Side-chain swaps in a minibinder against a Pseudoalteromonas transcriptional regulator

The site on this Pseudoalteromonas transcriptional regulator posed a problem of mixed chemistry. Leucine and phenylalanine side chains lay beside amides, a carboxylate and exposed backbone, so a binder had to cover oily surface without stranding polar groups. All structures and binding effects described here were computed, and none was measured.

Target sequence: MDINLNNFEELALPILNKLAQNFPTFLGASALICEGENKKETDESKDVLSILQNQDLIFCNNQSCFQLTATGTKLFNCSVTKSLKHKIKDTAEKDASL

Starting binder sequence: SPLSISKRALGRIYLRIIGDNYGIPRSIVDAVIEVLDEGEGSDEEVDEEIRAIVRRLSPVQRNAIITAARAIRKRLAA

Here is the predicted structure of the unmutated complex.
Amino acid sequence: MDINLNNFEELALPILNKLAQNFPTFLGASALICEGENKKETDESKDVLSILQNQDLIFCNNQSCFQLTATGTKLFNCSVTKSLKHKIKDTAEKDASL
Amino acid sequence: SPLSISKRALGRIYLRIIGDNYGIPRSIVDAVIEVLDEGEGSDEEVDEEIRAIVRRLSPVQRNAIITAARAIRKRLAA
């Protein structure tokens, strides 16, 4: 697939932002891809999903739903990424200390 | 929105995608990324550094990564 920086940014950013905003919830392709007016835009978004997965930024579970990988979370500002990881760690420590 | 993607991180990912698409060795892509990250000097000086790094690539490969690097530098300067 031939992709330029503008197309990558336009298609990849909404996908990555939606996964981050809903983390750790897995989201299906229908929730991540805006159904465009034409097949070309939809096919390009599906290609970008495959590219993001190939770059290990997202991964797909056995129900065809996606989540950010650890690498994918590093694309976001460091302070926000630490906050998400800290919340997950605090929950696990509370459970363990019972 | 409090969640925002770093422009530099996005640029690194884009360069790696271009490298994969054109069969450019990861070590060469990473060297170009380092030049962009350090980014001091004129556009001509940065271009000269990148051209030295990529000189052994095919013309198609060189054009792809130089074009991508210029787009990223312009994006970061805005």

The 78-residue binder met the target mainly through its N-terminal loop and first helix. Each mutant carried one swap and was compared with the baseline, the best design up to that point.

The first mutant changed binder asparagine 21 to glutamine. In the first helix, Asn21 had hydrogen-bonded to the backbone of target Met1. Predicted binding was essentially unchanged, and the swap was not kept. The longer amide bonded to target Asp2 instead, apparently an even trade.

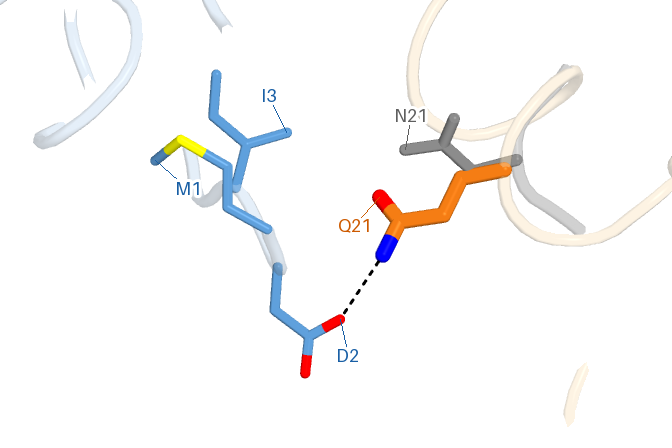
Asparagine 21 to glutamine near target Met1, Asp2 and Ile3, with the old side chain gray, the new one orange and target residues blue. Here and below, any dashes link polar atoms that lie close in one sampled model; the discussion ignores those that don't recur across predictions.

A turn earlier in that helix, isoleucine 17 was changed to valine. Ile17 had rested against target Phe8, Ile51 and Gln55. This mutant came out ahead in the prediction and became the baseline. Valine kept Ile51 and Gln55 but no longer reached Phe8. A smaller branched residue may have fitted more comfortably, although the contacts alone did not explain the gain.

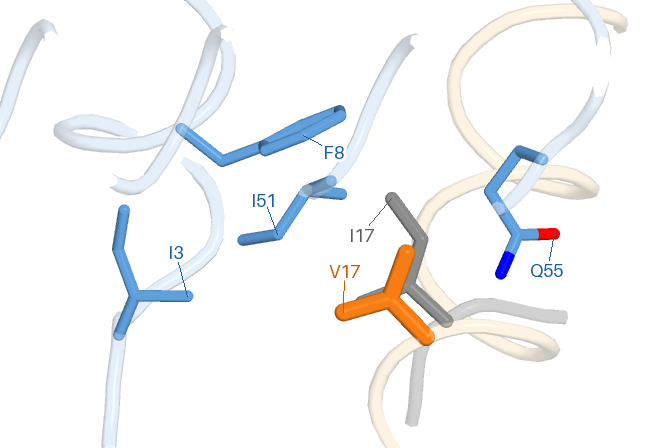
Isoleucine 17 to valine, with target Ile3, Phe8, Ile51 and Gln55.

Asparagine 21 to glutamine was then repeated with Val17 in place, where Asn21 still bonded to the backbone of target Met1. The prediction again stayed level, and asparagine remained. This time glutamine only grazed target Met1 and Ile51, suggesting that the hydrogen bond contributed little.

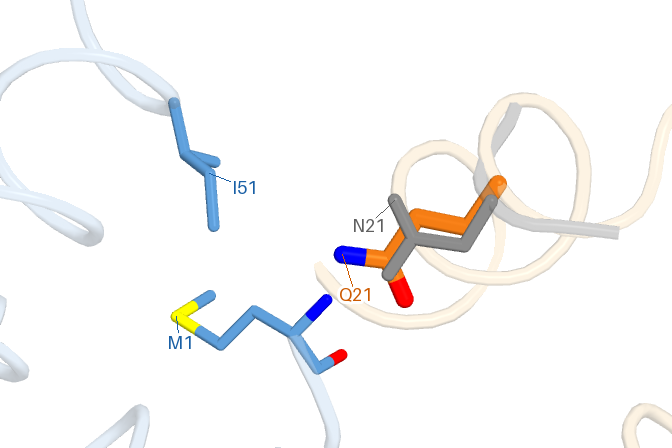
Asparagine 21 to glutamine, with target Met1 and Ile51.

In the binder's loop, isoleucine 5 was changed to glutamate. Ile5 had nestled among target Leu13, Leu16, Leu75 and Phe76. Predicted binding was far weaker, and the swap was dropped. The mutant could not be placed reliably on the target, probably because a carboxylate is costly to remove from water and these nonpolar side chains offered it no partner.

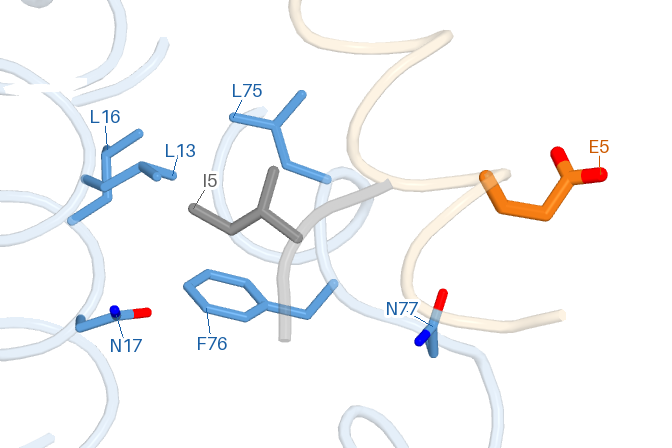
Isoleucine 5 to glutamate, overlaid on the baseline's pose, with target Leu13, Leu16, Leu75 and Phe76.

Another mutant changed leucine 10 to phenylalanine in the first helix, where leucine had touched target Phe8, Glu9 and Leu13. The result was a predicted gain, and Phe10 joined Val17 in the baseline. The ring kept those neighbors and also reached target Leu5 and Ala12, so it probably covered the nonpolar surface more fully. Elsewhere, binder Ser4 gained a hydrogen bond to the backbone of target Asn77, while binder Asn21 lost its bond to target Met1.

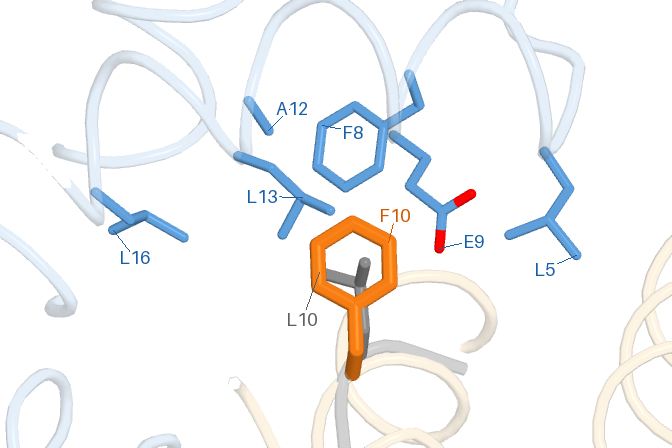
Leucine 10 to phenylalanine, with target Leu5, Phe8, Glu9, Ala12 and Leu13.

Serine 4 to leucine altered a loop residue that had hydrogen-bonded to target Asn77 through both backbone and side chain. The swap made no appreciable difference to predicted binding and was set aside. Leucine retained only the bond between the two backbones, which implied that the serine hydroxyl was dispensable.

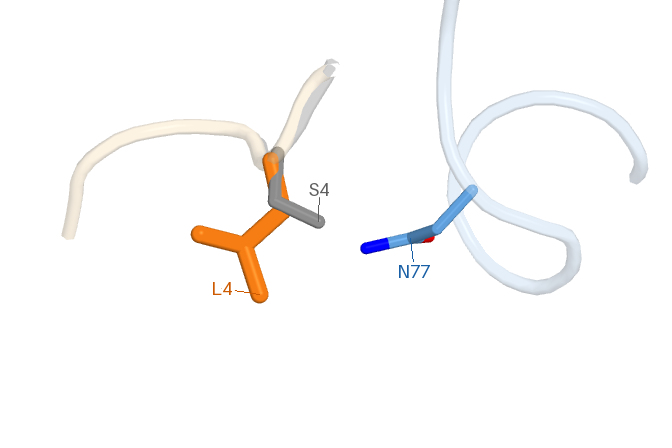
Serine 4 to leucine, with target Asn77.

Further along the loop, serine 6 was changed to glutamine. Ser6 had formed a backbone-to-backbone hydrogen bond with target Leu75. The mutant fell far behind in the prediction and was discarded. It gave no dependable binding geometry, and the original contact, which did not involve the side chain, offered no explanation.

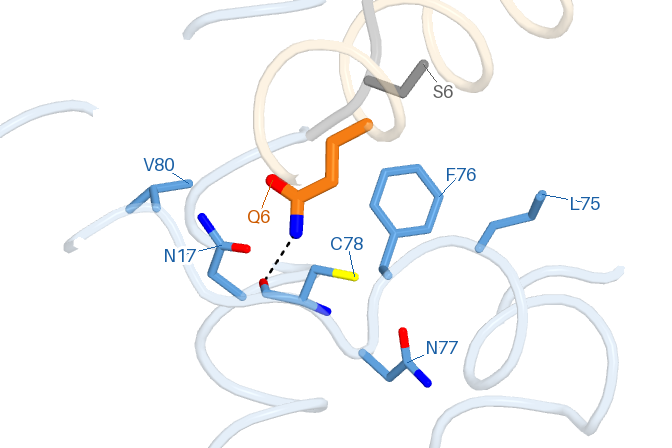
Serine 6 to glutamine, with target Asn17, Leu75, Phe76 and Asn77.

Serine 6 to histidine put a ring on the same residue, whose backbone had paired with target Leu75. Predicted binding held steady, and serine stayed. Histidine preserved the backbone bond, while binder Leu3 gained contact with target Cys78 and lost it with Gln21. Added bulk alone therefore seemed unlikely to account for the glutamine result.

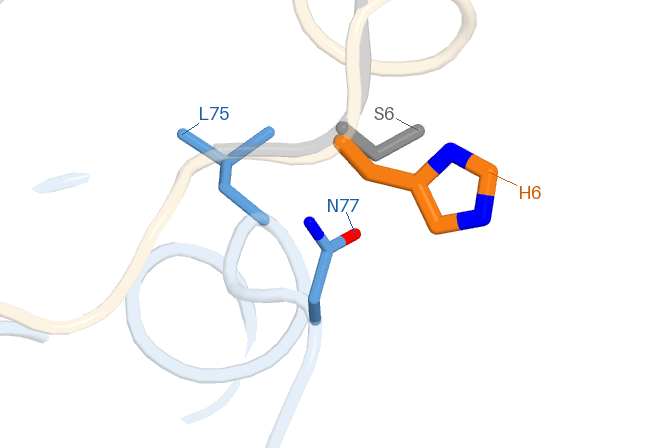
Serine 6 to histidine, with target Leu75 and Asn77.

Phenylalanine 10 to histidine replaced the binder ring that had lain against target Leu5, Phe8, Glu9, Ala12 and Leu13. The swap was predicted to impair binding severely and was not retained. No trustworthy arrangement of the complex emerged. The polar imidazole was probably a poor match for a mostly nonpolar patch that had accepted both leucine and phenylalanine.

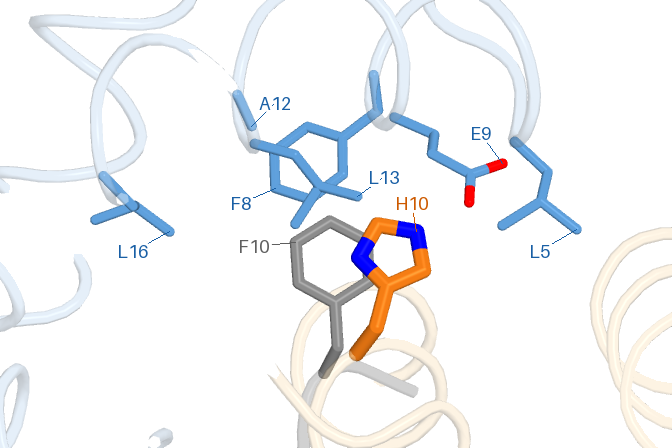
Phenylalanine 10 to histidine, with target Leu5, Phe8, Glu9, Ala12 and Leu13.

Phenylalanine 10 to tyrosine added just a hydroxyl to the ring occupying that patch. A large predicted loss followed, so Phe10 stayed. This mutant also lacked a reliable placement. The hydroxyl may have been crowded or left without a partner, and together with histidine it suggested that the position needed a purely hydrocarbon side chain.

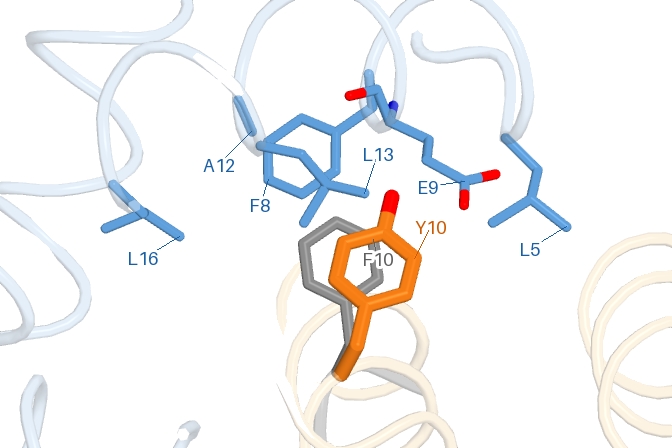
Phenylalanine 10 to tyrosine, with target Leu5, Phe8, Glu9, Ala12 and Leu13.

Back in the loop, serine 6 to tryptophan was tried at the backbone link to target Leu75. Predicted binding was much weaker, and the baseline stood. The mutant's position on the target was uncertain. The indole might have been hard to accommodate, but no simple rule of size or polarity explained why histidine was tolerated when glutamine and tryptophan were not.

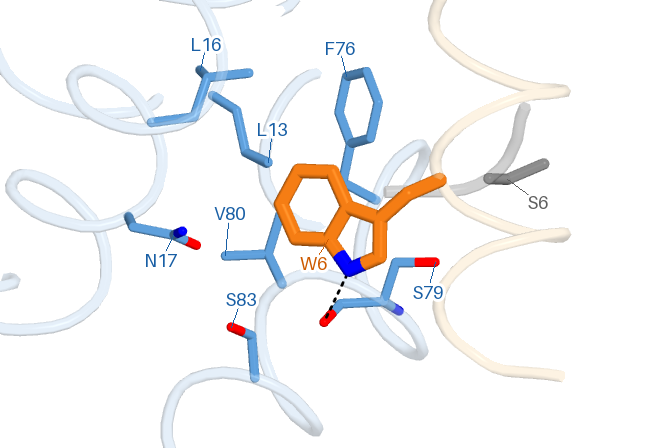
Serine 6 to tryptophan, with target Leu13, Leu16, Asn17 and Phe76.

Serine 4 to lysine placed a positive charge where serine's hydroxyl and backbone had bonded to target Asn77. The mutant came out about even in the prediction and was not adopted. Like leucine, lysine kept only the backbone pairing, so its charge presumably stayed in solvent.

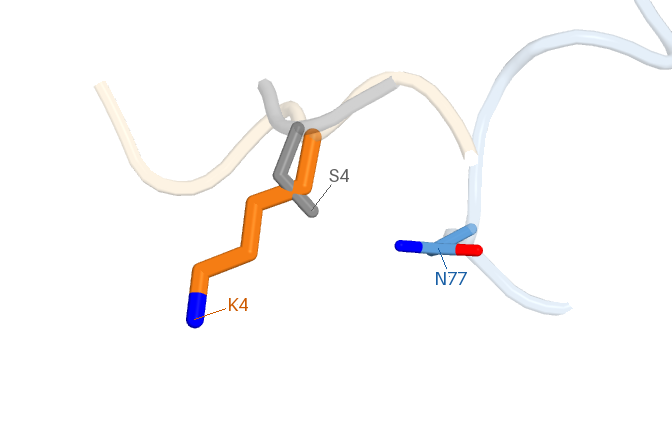
Serine 4 to lysine, with target Asn77.

Serine 4 to alanine simply removed the hydroxyl that had bonded to target Asn77. There was no clear predicted gain or loss, and serine was retained. The backbone pairing survived and again appeared sufficient, while binder Ile13 picked up contact with target Phe8.

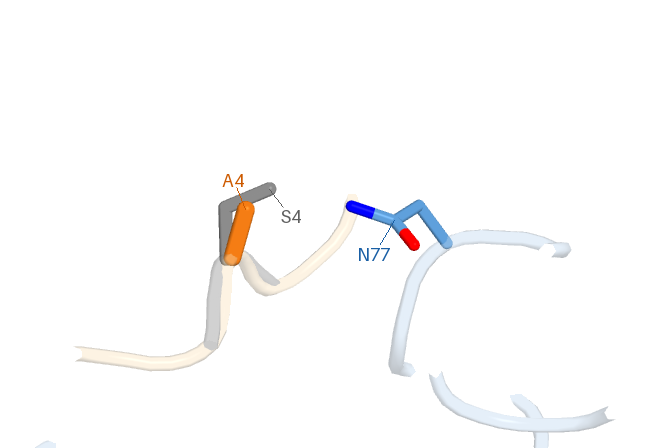
Serine 4 to alanine, with target Asn77.

In the first helix, isoleucine 18 was changed to phenylalanine. In the baseline, Ile18 had leaned on target Ile3. The mutant came out far behind in the prediction and was dropped. Its ring made only glancing contact with Ile3, and binder Ala71 in the fourth helix lost touch with target Leu5, although binder Ile13 gained target Phe8. The larger ring may have disturbed how the binder's helices sat against the target's N-terminal segment.

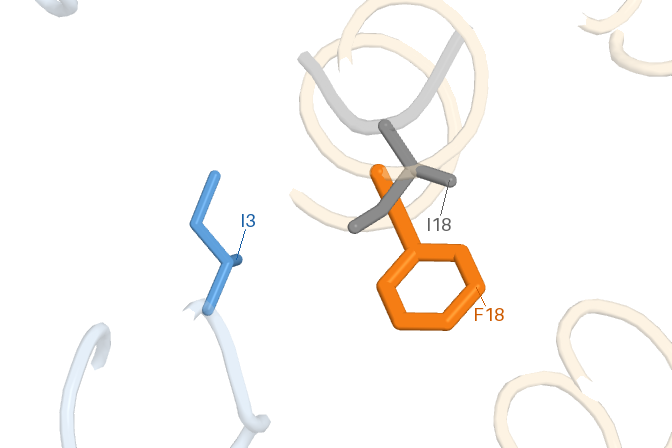
Isoleucine 18 to phenylalanine, with target Ile3.

Tyrosine 14 to aspartate changed a first-helix residue that had hydrogen-bonded to the backbone of target Ile3 and Leu5 and lain against Ile3, Asn4, Leu5 and Phe8. The swap was predicted to impair binding greatly, and tyrosine was kept. No credible bound arrangement was found. Aspartate probably could neither reach those backbone groups nor replace the ring, and it brought charge to a largely nonpolar surface.

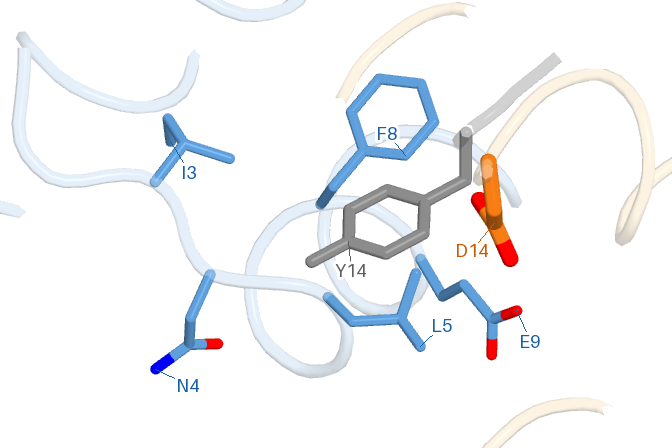
Tyrosine 14 to aspartate, with target Ile3, Asn4, Leu5 and Phe8.

Serine 4 to glycine removed the whole side chain from the loop residue bonded to target Asn77. Predicted binding was about the same, leaving the baseline as it was. Glycine maintained the backbone pairing, as leucine, lysine and alanine had, which supported a role for the main chain alone.

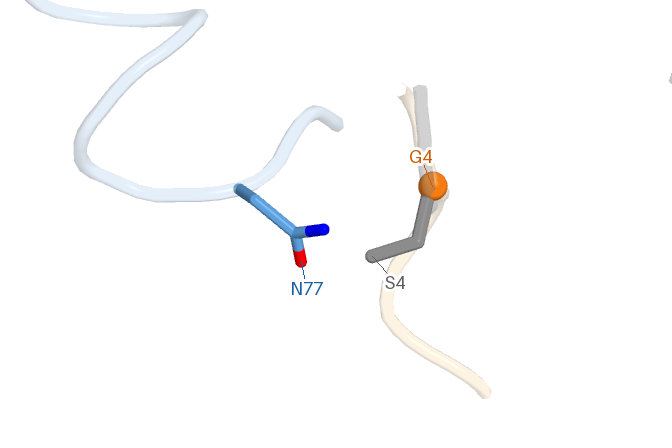
Serine 4 to glycine, with target Asn77.

Isoleucine 13 to valine shortened a first-helix side chain that, in the baseline, had touched only target Leu57. Predicted binding was stronger, and this mutant became the baseline. Valine kept Leu57 and also met target Phe8. The smaller residue may have let the helix settle closer, though the Phe8 contact had also appeared in mutants with no predicted gain and was unlikely to be the whole reason.

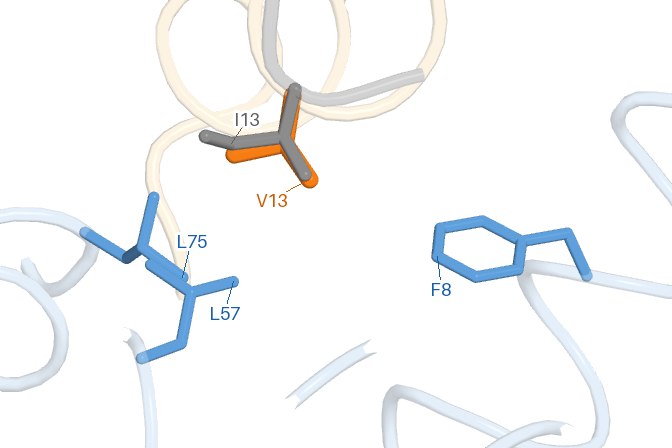
Isoleucine 13 to valine, with target Phe8, Leu57 and Leu75.

The best design overall combined isoleucine 17 to valine, leucine 10 to phenylalanine and isoleucine 13 to valine. Its predicted binding was far stronger than that of the starting binder, and its interface was modelled with confidence.

Final binder sequence: SPLSISKRAFGRVYLRVIGDNYGIPRSIVDAVIEVLDEGEGSDEEVDEEIRAIVRRLSPVQRNAIITAARAIRKRLAA

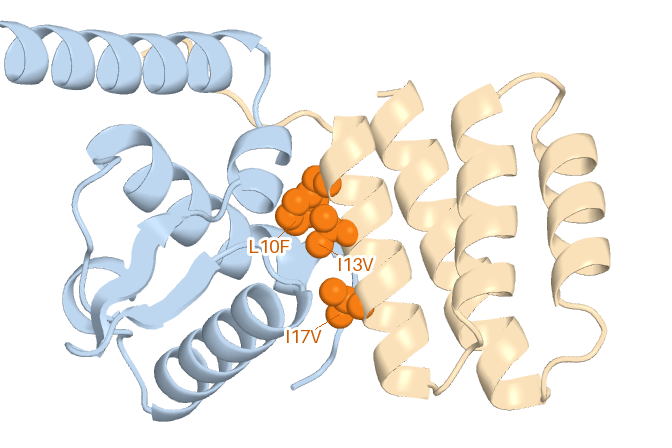
The final complex, with the target pale blue, the binder pale orange and the side chains that differ from the start shown as orange spheres.

The predictions favored a nonpolar core edged by hydrogen bonds to the target's backbone. On the binder, that meant Ile5 against target Leu13, Leu16 and Phe76, Phe10 against target Phe8, Ala12 and Leu13, and Tyr14 supplying both a ring and a hydroxyl to the target's N-terminal segment. Valine was preferred to isoleucine at binder position 13, facing target Phe8 and Leu57, and at position 17, facing target Ile51 and Gln55. The binder's loop paired its backbone with target Asn77 and Leu75, accepting every side chain tried at position 4 but only serine or histidine among those tried at position 6. Position 21 took either amide. Polar links from binder Asp20 to target Gln55 and from binder Arg75 to target Glu9 persisted but were not tested. The predictions argued against acidic residues at binder positions 5 and 14, polar rings at 10, phenylalanine at 18, and glutamine or tryptophan at 6.